Mutations in a nanobody designed against ribosomal protein bS6

The nanobody (VHH) covered a patch of beta strands and an adjoining loop on small ribosomal subunit protein bS6 from an Omnitrophica bacterium. This surface mixed aliphatic and aromatic side chains with lysines and arginines. All structures and binding effects described here were predicted by computation, and none is an experimental finding.

Target sequence: MNNYEAIFIIKSDKEENIEKAINQITKNVTDNKGKVLKTEKWGNKRLAYPIKKHKEGAYIKLNFSLDPLQVVKLDKACKLISGILRALIIKK

Starting nanobody: EVQLQASGGGLVQAGGSLRLSCAASRSLSDLLEMGWYRQAPGKQRELVASIDILDYTYYPDSVKGRFAISRDNAENTVYLQMNSLKPEDTAVYYCNTIPRHEPEFWGQGTQVTVSS

The predicted pose of the binder on its target:
């Protein structure tokens, strides 16, 4: 089990869609036997250029623990979430 | 509050290079995005490079392949390497940032003049 940090940019057109994406991310972590340690919401921000035609996005930082062998699977699962504009996972 | 100090502008002949620096008053880890923009007289300000906290970079077609943005976390500084400069690159160059907890912030501009 290693500690990870991930930053997500989420479609911010409606707040319910932000919470839906956070819930899907959290479920993907627990489905892969990980544990969410902390969730930080950094709010809606202007993007310097459009991502998937969106000019704004909500930034979320997630701290979690996960078996290193499951990281690729988690990353792939999160890429299927339509509400996510961008994601990056960093080993702590 | 974030403070940005842009430097490195000057006069250069066409085909030359310049490196612009944008020093931030706090850790770059507190900044979601840093960008370089330029404005020529009578024109609207336009984005020429950006780098975000996820390390994604962006360049418009007008500068892609000639300009490169990078950062140095130890120096809290973002750089714009400008190569193969053309007279149409002449402008005032500005850096900006989007912090986590504050509105967007802009530094003062630095003049770049490319002579033929």
């Amino acid at each position: 089990m290693n500690n990870y940090e991930a930053i997500f940019i989420i479609k911010s057109d409606k707040e319910e869609n932000i919470e839906k994406a956070i819930n899907q991310i959290t479920k993907n972590v627990t489905d892969n036997k990980g544990k969410v340690l902390k969730t930080e919401k950094w709010g809606n921000k202007r993007l310097a250029y459009p991502i998937k035609k969106h000019k704004e996005g909500a930034y979320i930082k997630l701290n979690f623990s996960l078996d290193p062998l499951q990281v690729v699977k988690l990353d792939k699962a999160c890429k299927l979430i339509s509400g996510i504009l961008r994601a990056l996972i960093i080993k702590k | 509050e974030v403070q940005l100090q842009a430097s490195g502008g000057g006069l250069v002949q066409a085909g030359g290079s310049l490196r612009l620096s944008c020093a931030a008053s706090r850790s770059l880890s507190d900044l979601l995005e840093m960008g370089w923009y330029r404005q020529a007289p009578g024109k609207q300000r336009e984005l020429v490079a950006s780098i975000d906290i996820l390390d994604y970079t962006y360049y418009p077609d007008s500068v892609k392949g000639r300009f490169a943005i990078s950062r140095d976390n130890a120096e809290n500084t973002v750089y714009l390497q400008m190569n193969s400069l053309k007279p149409e690159d002449t402008a005032v160059y500005y850096c900006n940032t989007i912090p986590r907890h504050e509105p967007e912030f802009w530094g003062q501009g630095t003049q770049v003049t490319v002579s033929s």

Residues were numbered sequentially along each chain, without an antibody numbering scheme. Each candidate was made from, and compared with, the running best, initially the starting nanobody.

Candidate 1, Leu54Gly/Arg100Pro, was predicted to be neutral and was not kept. In CDR2, Leu54 had rested against target Ile7, Arg86, Ala87 and Leu88, whereas glycine only grazed Leu88. In CDR3, proline preserved the arginine's contact with target Trp42 and its backbone hydrogen bond to Lys45. Binder His101 gained packing and a hydrogen bond with Trp42, while binder Glu33 and Ile98 lost contact with target Ala48 and Arg46, respectively. Gains and losses may have offset each other.

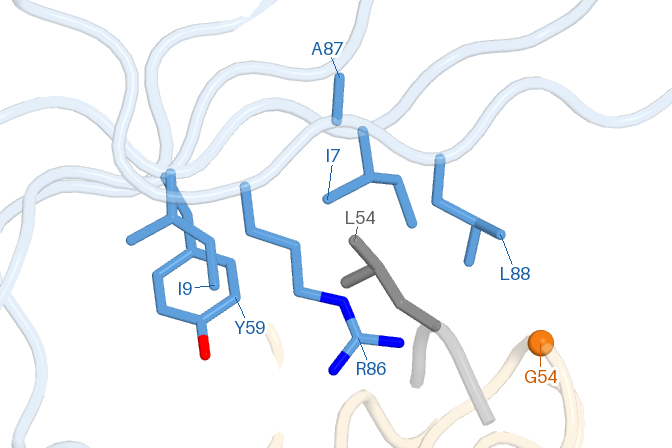
Leu54Gly near target Ile7, Arg86, Ala87 and Leu88, with the old side chain gray, the new one orange and target residues blue. In every panel, a dashed line is a polar contact in that particular model; only those that persist from model to model count as bonds in the text.

Candidate 2 carried Tyr56Asp in CDR2 and ranked lower. Tyrosine packing against target Arg86 gave way to a salt bridge. Binder Leu54 reached target Ile90, but binder Glu33 separated from target Ala48, and binder Ile53 from target Ile7. The new charge pair probably did not repay these losses and the cost of stripping water from a carboxylate.

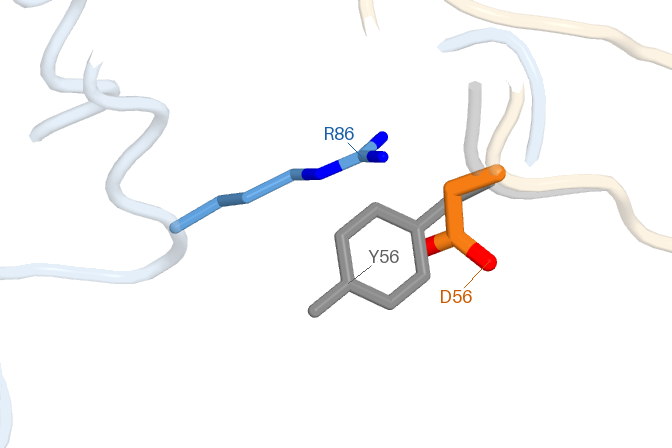
Tyr56Asp beside target Arg86, with the old binder superimposed on the new pose.

With Leu54Pro, candidate 3 had much lower predicted affinity. Leucine had covered the strand surface around target Ile7 and Leu88, but the proline variant could not be placed reliably. Proline restricts the backbone and may have distorted CDR2.

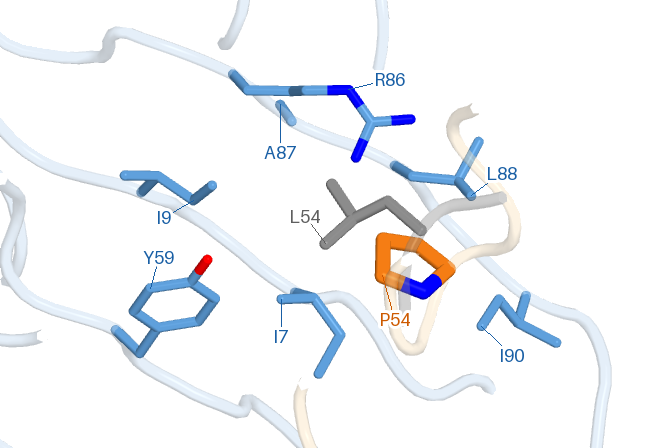
Leu54Pro with target Ile7, Ile9, Arg86, Ala87 and Leu88.

Candidate 4, Glu33Val in CDR1, ranked higher and became the running best. Glutamate had lain against target Ala48 and hydrogen-bonded to its backbone, while valine made only glancing contact with Ala48 and Tyr59. The contacts did not explain the gain, although removing a partly buried charge may have helped.

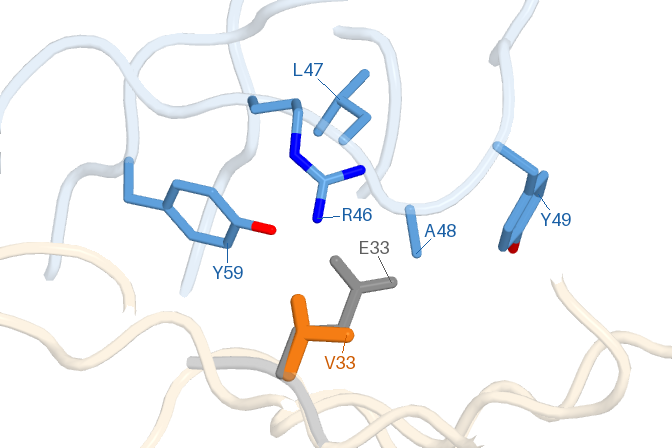
Glu33Val with target Leu47, Ala48, Tyr49 and Tyr59.

In candidate 5, the CDR1 mutation Leu32Ile was predicted to be strongly deleterious. Leucine had touched target Trp42, Lys45 and Tyr59, and isoleucine retained only the aromatic partners. Binder Val33 also replaced binder Leu47, a framework residue, against target Ala48. Isoleucine branches closer to the backbone than leucine, a shape that may have fitted this site poorly.

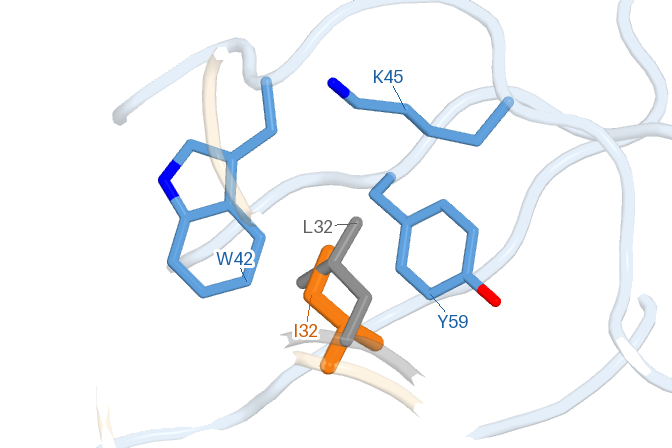
Leu32Ile with target Trp42, Lys45 and Tyr59.

Candidate 6 introduced Ile98Gln in CDR3 and ranked far lower. Isoleucine had lain along target Lys45 and Arg46, but glutamine reached only Lys45. Target Ala48 again exchanged binder Leu47 for Val33. Lysine and arginine have long nonpolar stems, which plausibly suited a hydrophobic neighbour better than an amide.

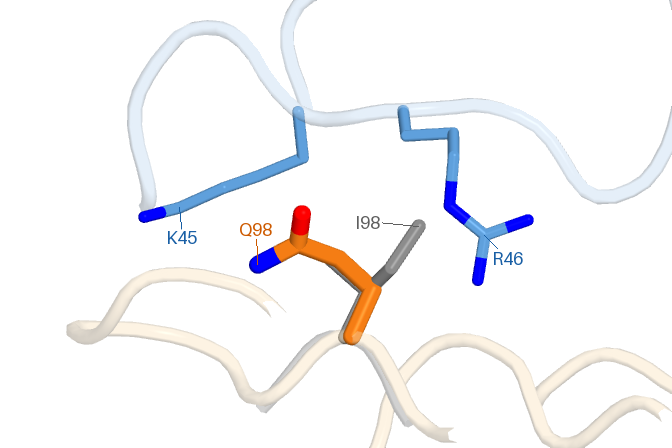
Ile98Gln beside target Lys45 and Arg46.

For candidate 7, Arg100Phe, predicted affinity was much lower. Arginine had contacted target Trp42 and formed a backbone hydrogen bond with Lys45, despite lying near the positive charge of target Lys61. Phenylalanine would remove that repulsion, but no dependable pose emerged, so the structural cause of the loss remained unclear.

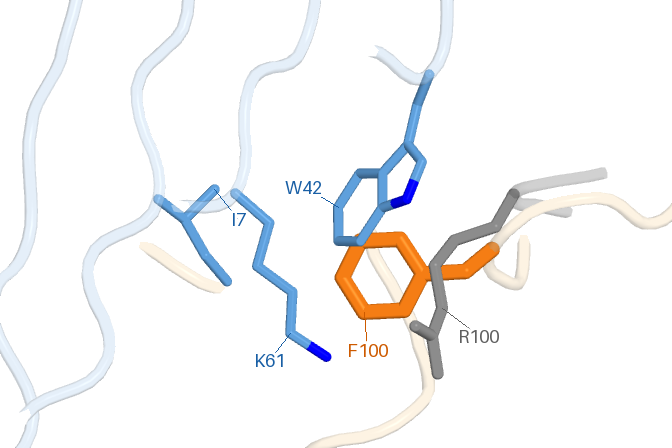
Arg100Phe with target Ile7, Trp42 and Lys61.

Candidate 8, Thr57Ile in CDR2, was predicted to be beneficial, and the mutation joined Glu33Val in the running best. Neither threonine nor isoleucine made persistent contact with the target. The effect was presumably indirect, perhaps through the conformation of CDR2.

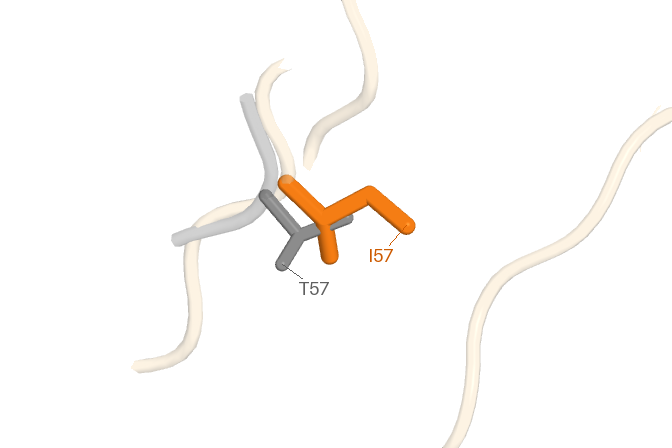
Thr57Ile, with no target residue close enough to be drawn.

Candidate 9 placed Leu32Ile on this new background and ranked far lower. As before, the residue kept target Trp42 and Tyr59 but lost Lys45, and binder Val33 took over from binder Leu47 at target Ala48. Ile57 therefore did not make the mutation tolerable.

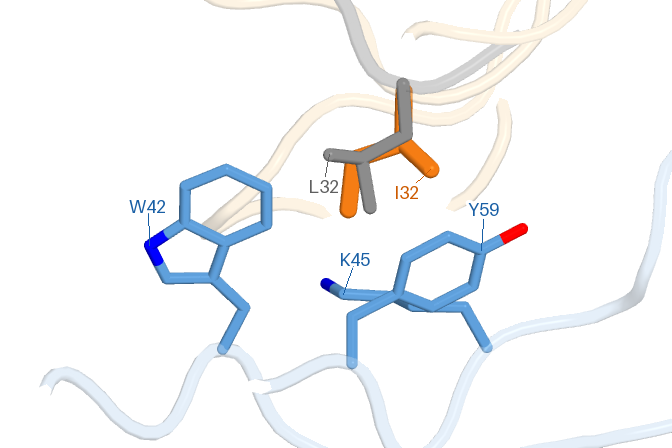
Leu32Ile among target Trp42, Lys45 and Tyr59.

Arg100Pro alone, in candidate 10, gave lower predicted affinity. Proline stayed against target Trp42 but lost the backbone hydrogen bond to Lys45, which bonded to binder Glu102 instead. This suggested a less favorable arrangement of CDR3, and the neutral result of candidate 1 did not carry over to this setting.

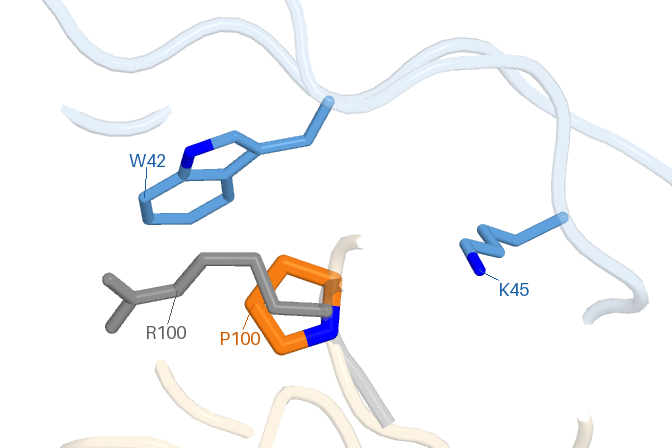
Arg100Pro beside target Trp42 and Lys45.

Candidate 11, Leu54Val/Tyr56Leu, was predicted to be strongly deleterious. In the running best, Leu54 spanned target Ile7, Ile9, Arg86, Ala87 and Leu88, whereas the shorter valine met only Leu88 and Ile90. Leu56 retained the tyrosine's contact with target Arg86 but not with Tyr49. Binder Ile53 also lost target Ile7, and binder Ile98 lost target Arg46. Poorer coverage of the hydrophobic strands was a plausible cause, although the two mutations could not be separated.

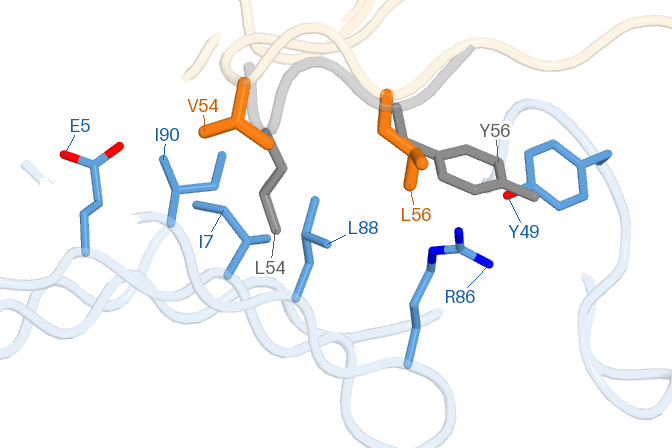
Leu54Val/Tyr56Leu near target Ile7, Tyr49, Arg86, Leu88 and Ile90, with the old binder superimposed on the new pose.

Candidate 12, Ile53Leu/Arg100Pro, ranked far lower. The mutated positions kept their partners: target Ile7 for residue 53 in CDR2, and target Trp42 and Lys45 for residue 100. Elsewhere, binder Glu102 gained a backbone hydrogen bond to Lys45, but binder Leu54 withdrew from target Ile9 and Ala87, and binder Ile98 from target Arg46. The cost may have come from this loosening of nearby packing, to which either mutation could have contributed.

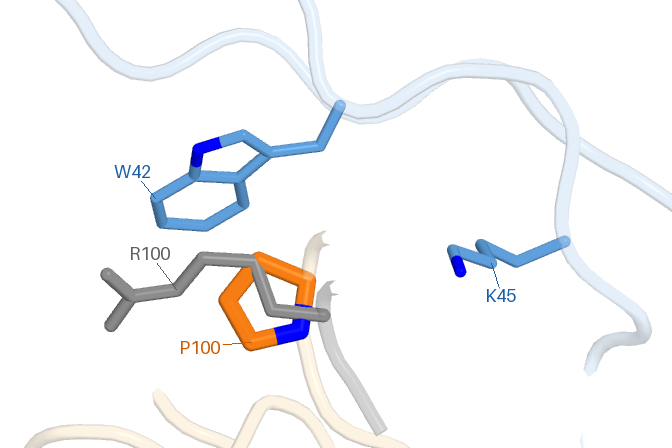
Arg100Pro with target Trp42 and Lys45.

With Val33Gln/Asp55Asn, candidate 13 had higher predicted affinity, and both mutations were carried forward. Where valine had made little contact, Gln33 settled against target Leu47 and Ala48 and hydrogen-bonded to the Ala48 backbone. In CDR2, Asp55 had lacked a stable partner, and Asn55 brushed target Leu88. Binder Tyr56 lost its contact with target Tyr49. Glutamine may have supplied the bonding of the original glutamate without its charge, but its contribution was not isolated from that of Asn55.

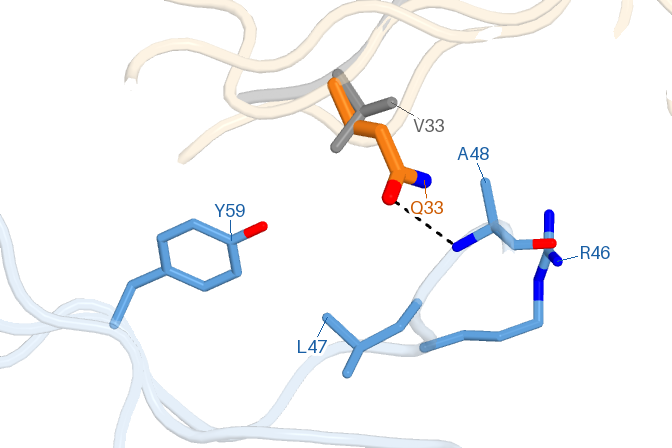
Val33Gln with target Arg46, Leu47, Ala48 and Tyr59.

Candidate 14, Leu32Ile/Tyr56Asn, ranked lower. Ile32 kept the leucine's partners this time, including target Lys45, while Asn56 traded packing against target Arg86 for marginal contact with Arg86 and Tyr49. Binder Ile53 gained target Trp42, and binder Gln33 lost target Leu47. The result agreed with the earlier Leu32Ile candidates, though Asn56 could also have played a part.

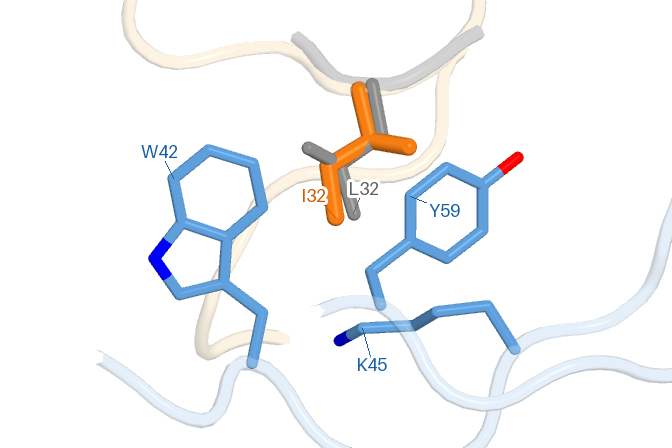
Leu32Ile beside target Trp42, Lys45 and Tyr59.

In candidate 15, Leu32Ile/Gln33Ile made predicted affinity much lower. Ile33 touched target Leu47 but lacked the glutamine's packing and hydrogen bond at Ala48, a bond that an aliphatic side chain cannot form. Ile32 still met target Trp42, Lys45 and Tyr59, and binder Ile53 gained Trp42. Both mutations may have mattered, and any cost of Ile32 here could not be ascribed to losing Lys45.

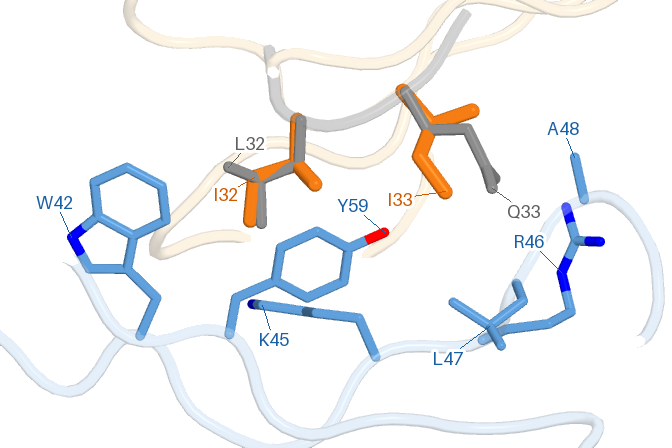
Leu32Ile/Gln33Ile with target Trp42, Lys45, Leu47, Ala48 and Tyr59.

Candidate 16, Tyr56Thr, was predicted to be neutral and left the running best unchanged. Threonine hydrogen-bonded to target Arg86 where the aromatic ring had rested against it, and binder Gln33 lost contact with target Leu47. A small, uncharged hydrogen-bonding residue apparently could stand in for tyrosine.

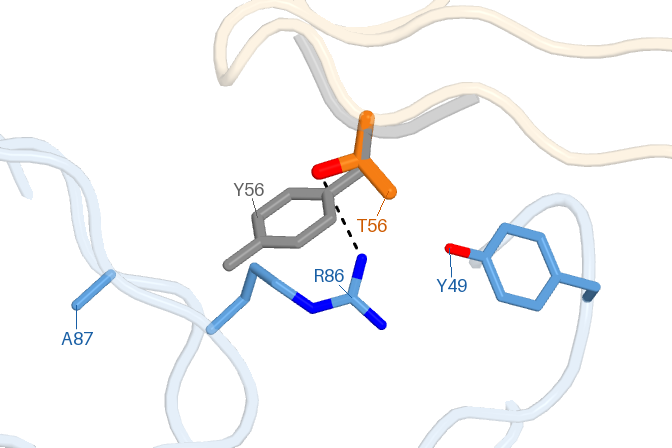
Tyr56Thr with target Tyr49, Arg86 and Ala87.

The best design overall was candidate 13, which differed from the starting nanobody by Glu33Gln/Asp55Asn/Thr57Ile. It ranked far higher than the start, and its interface was predicted with confidence.

Final nanobody: EVQLQASGGGLVQAGGSLRLSCAASRSLSDLLQMGWYRQAPGKQRELVASIDILNYIYYPDSVKGRFAISRDNAENTVYLQMNSLKPEDTAVYYCNTIPRHEPEFWGQGTQVTVSS

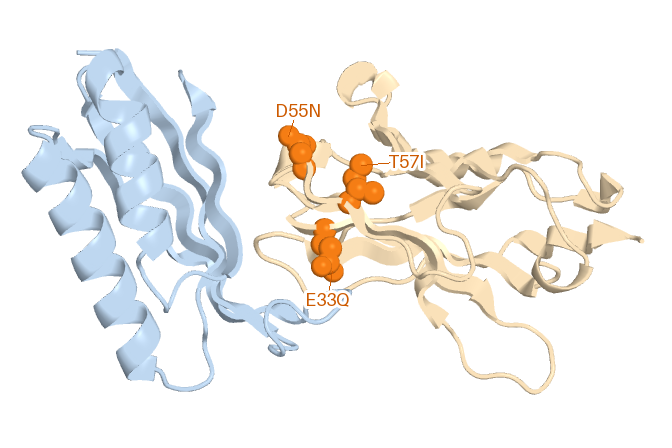
The final complex, with the target pale blue, the binder pale orange and side chains that differ from the start as orange spheres.

Taken together, the predictions favored closely fitted nonpolar side chains at the core of the interface: binder Leu32 against target Trp42, Lys45 and Tyr59, binder Ile98 along target Lys45 and Arg46, and binder Ile53 and Leu54 on the strands around target Ile7 and Leu88. Arginine was preferred at binder position 100, beside target Trp42. They also favored an uncharged residue at binder position 33, with glutamine bonding to the target Ala48 backbone in the best design, accompanied by Asn55 and the noncontacting Ile57. Binder position 56 accepted tyrosine or threonine opposite target Arg86.

Other binder residues supported the modelled interface but were never varied. Tyr37 and Glu104 formed a hydrogen bond and a salt bridge with target Arg46, Pro99 made a backbone hydrogen bond to target Lys45, and binder Leu47 and Tyr58 covered target Ala48 and Tyr49.

The predictions disfavored isoleucine at binder position 32, proline at 54, glutamine at 98, and phenylalanine or, less severely, proline at 100, as well as the seemingly mild pair Leu54Val/Tyr56Leu. Despite the target's many basic residues, they also disfavored acidic side chains at binder positions 33 and 56, where uncharged residues ranked higher.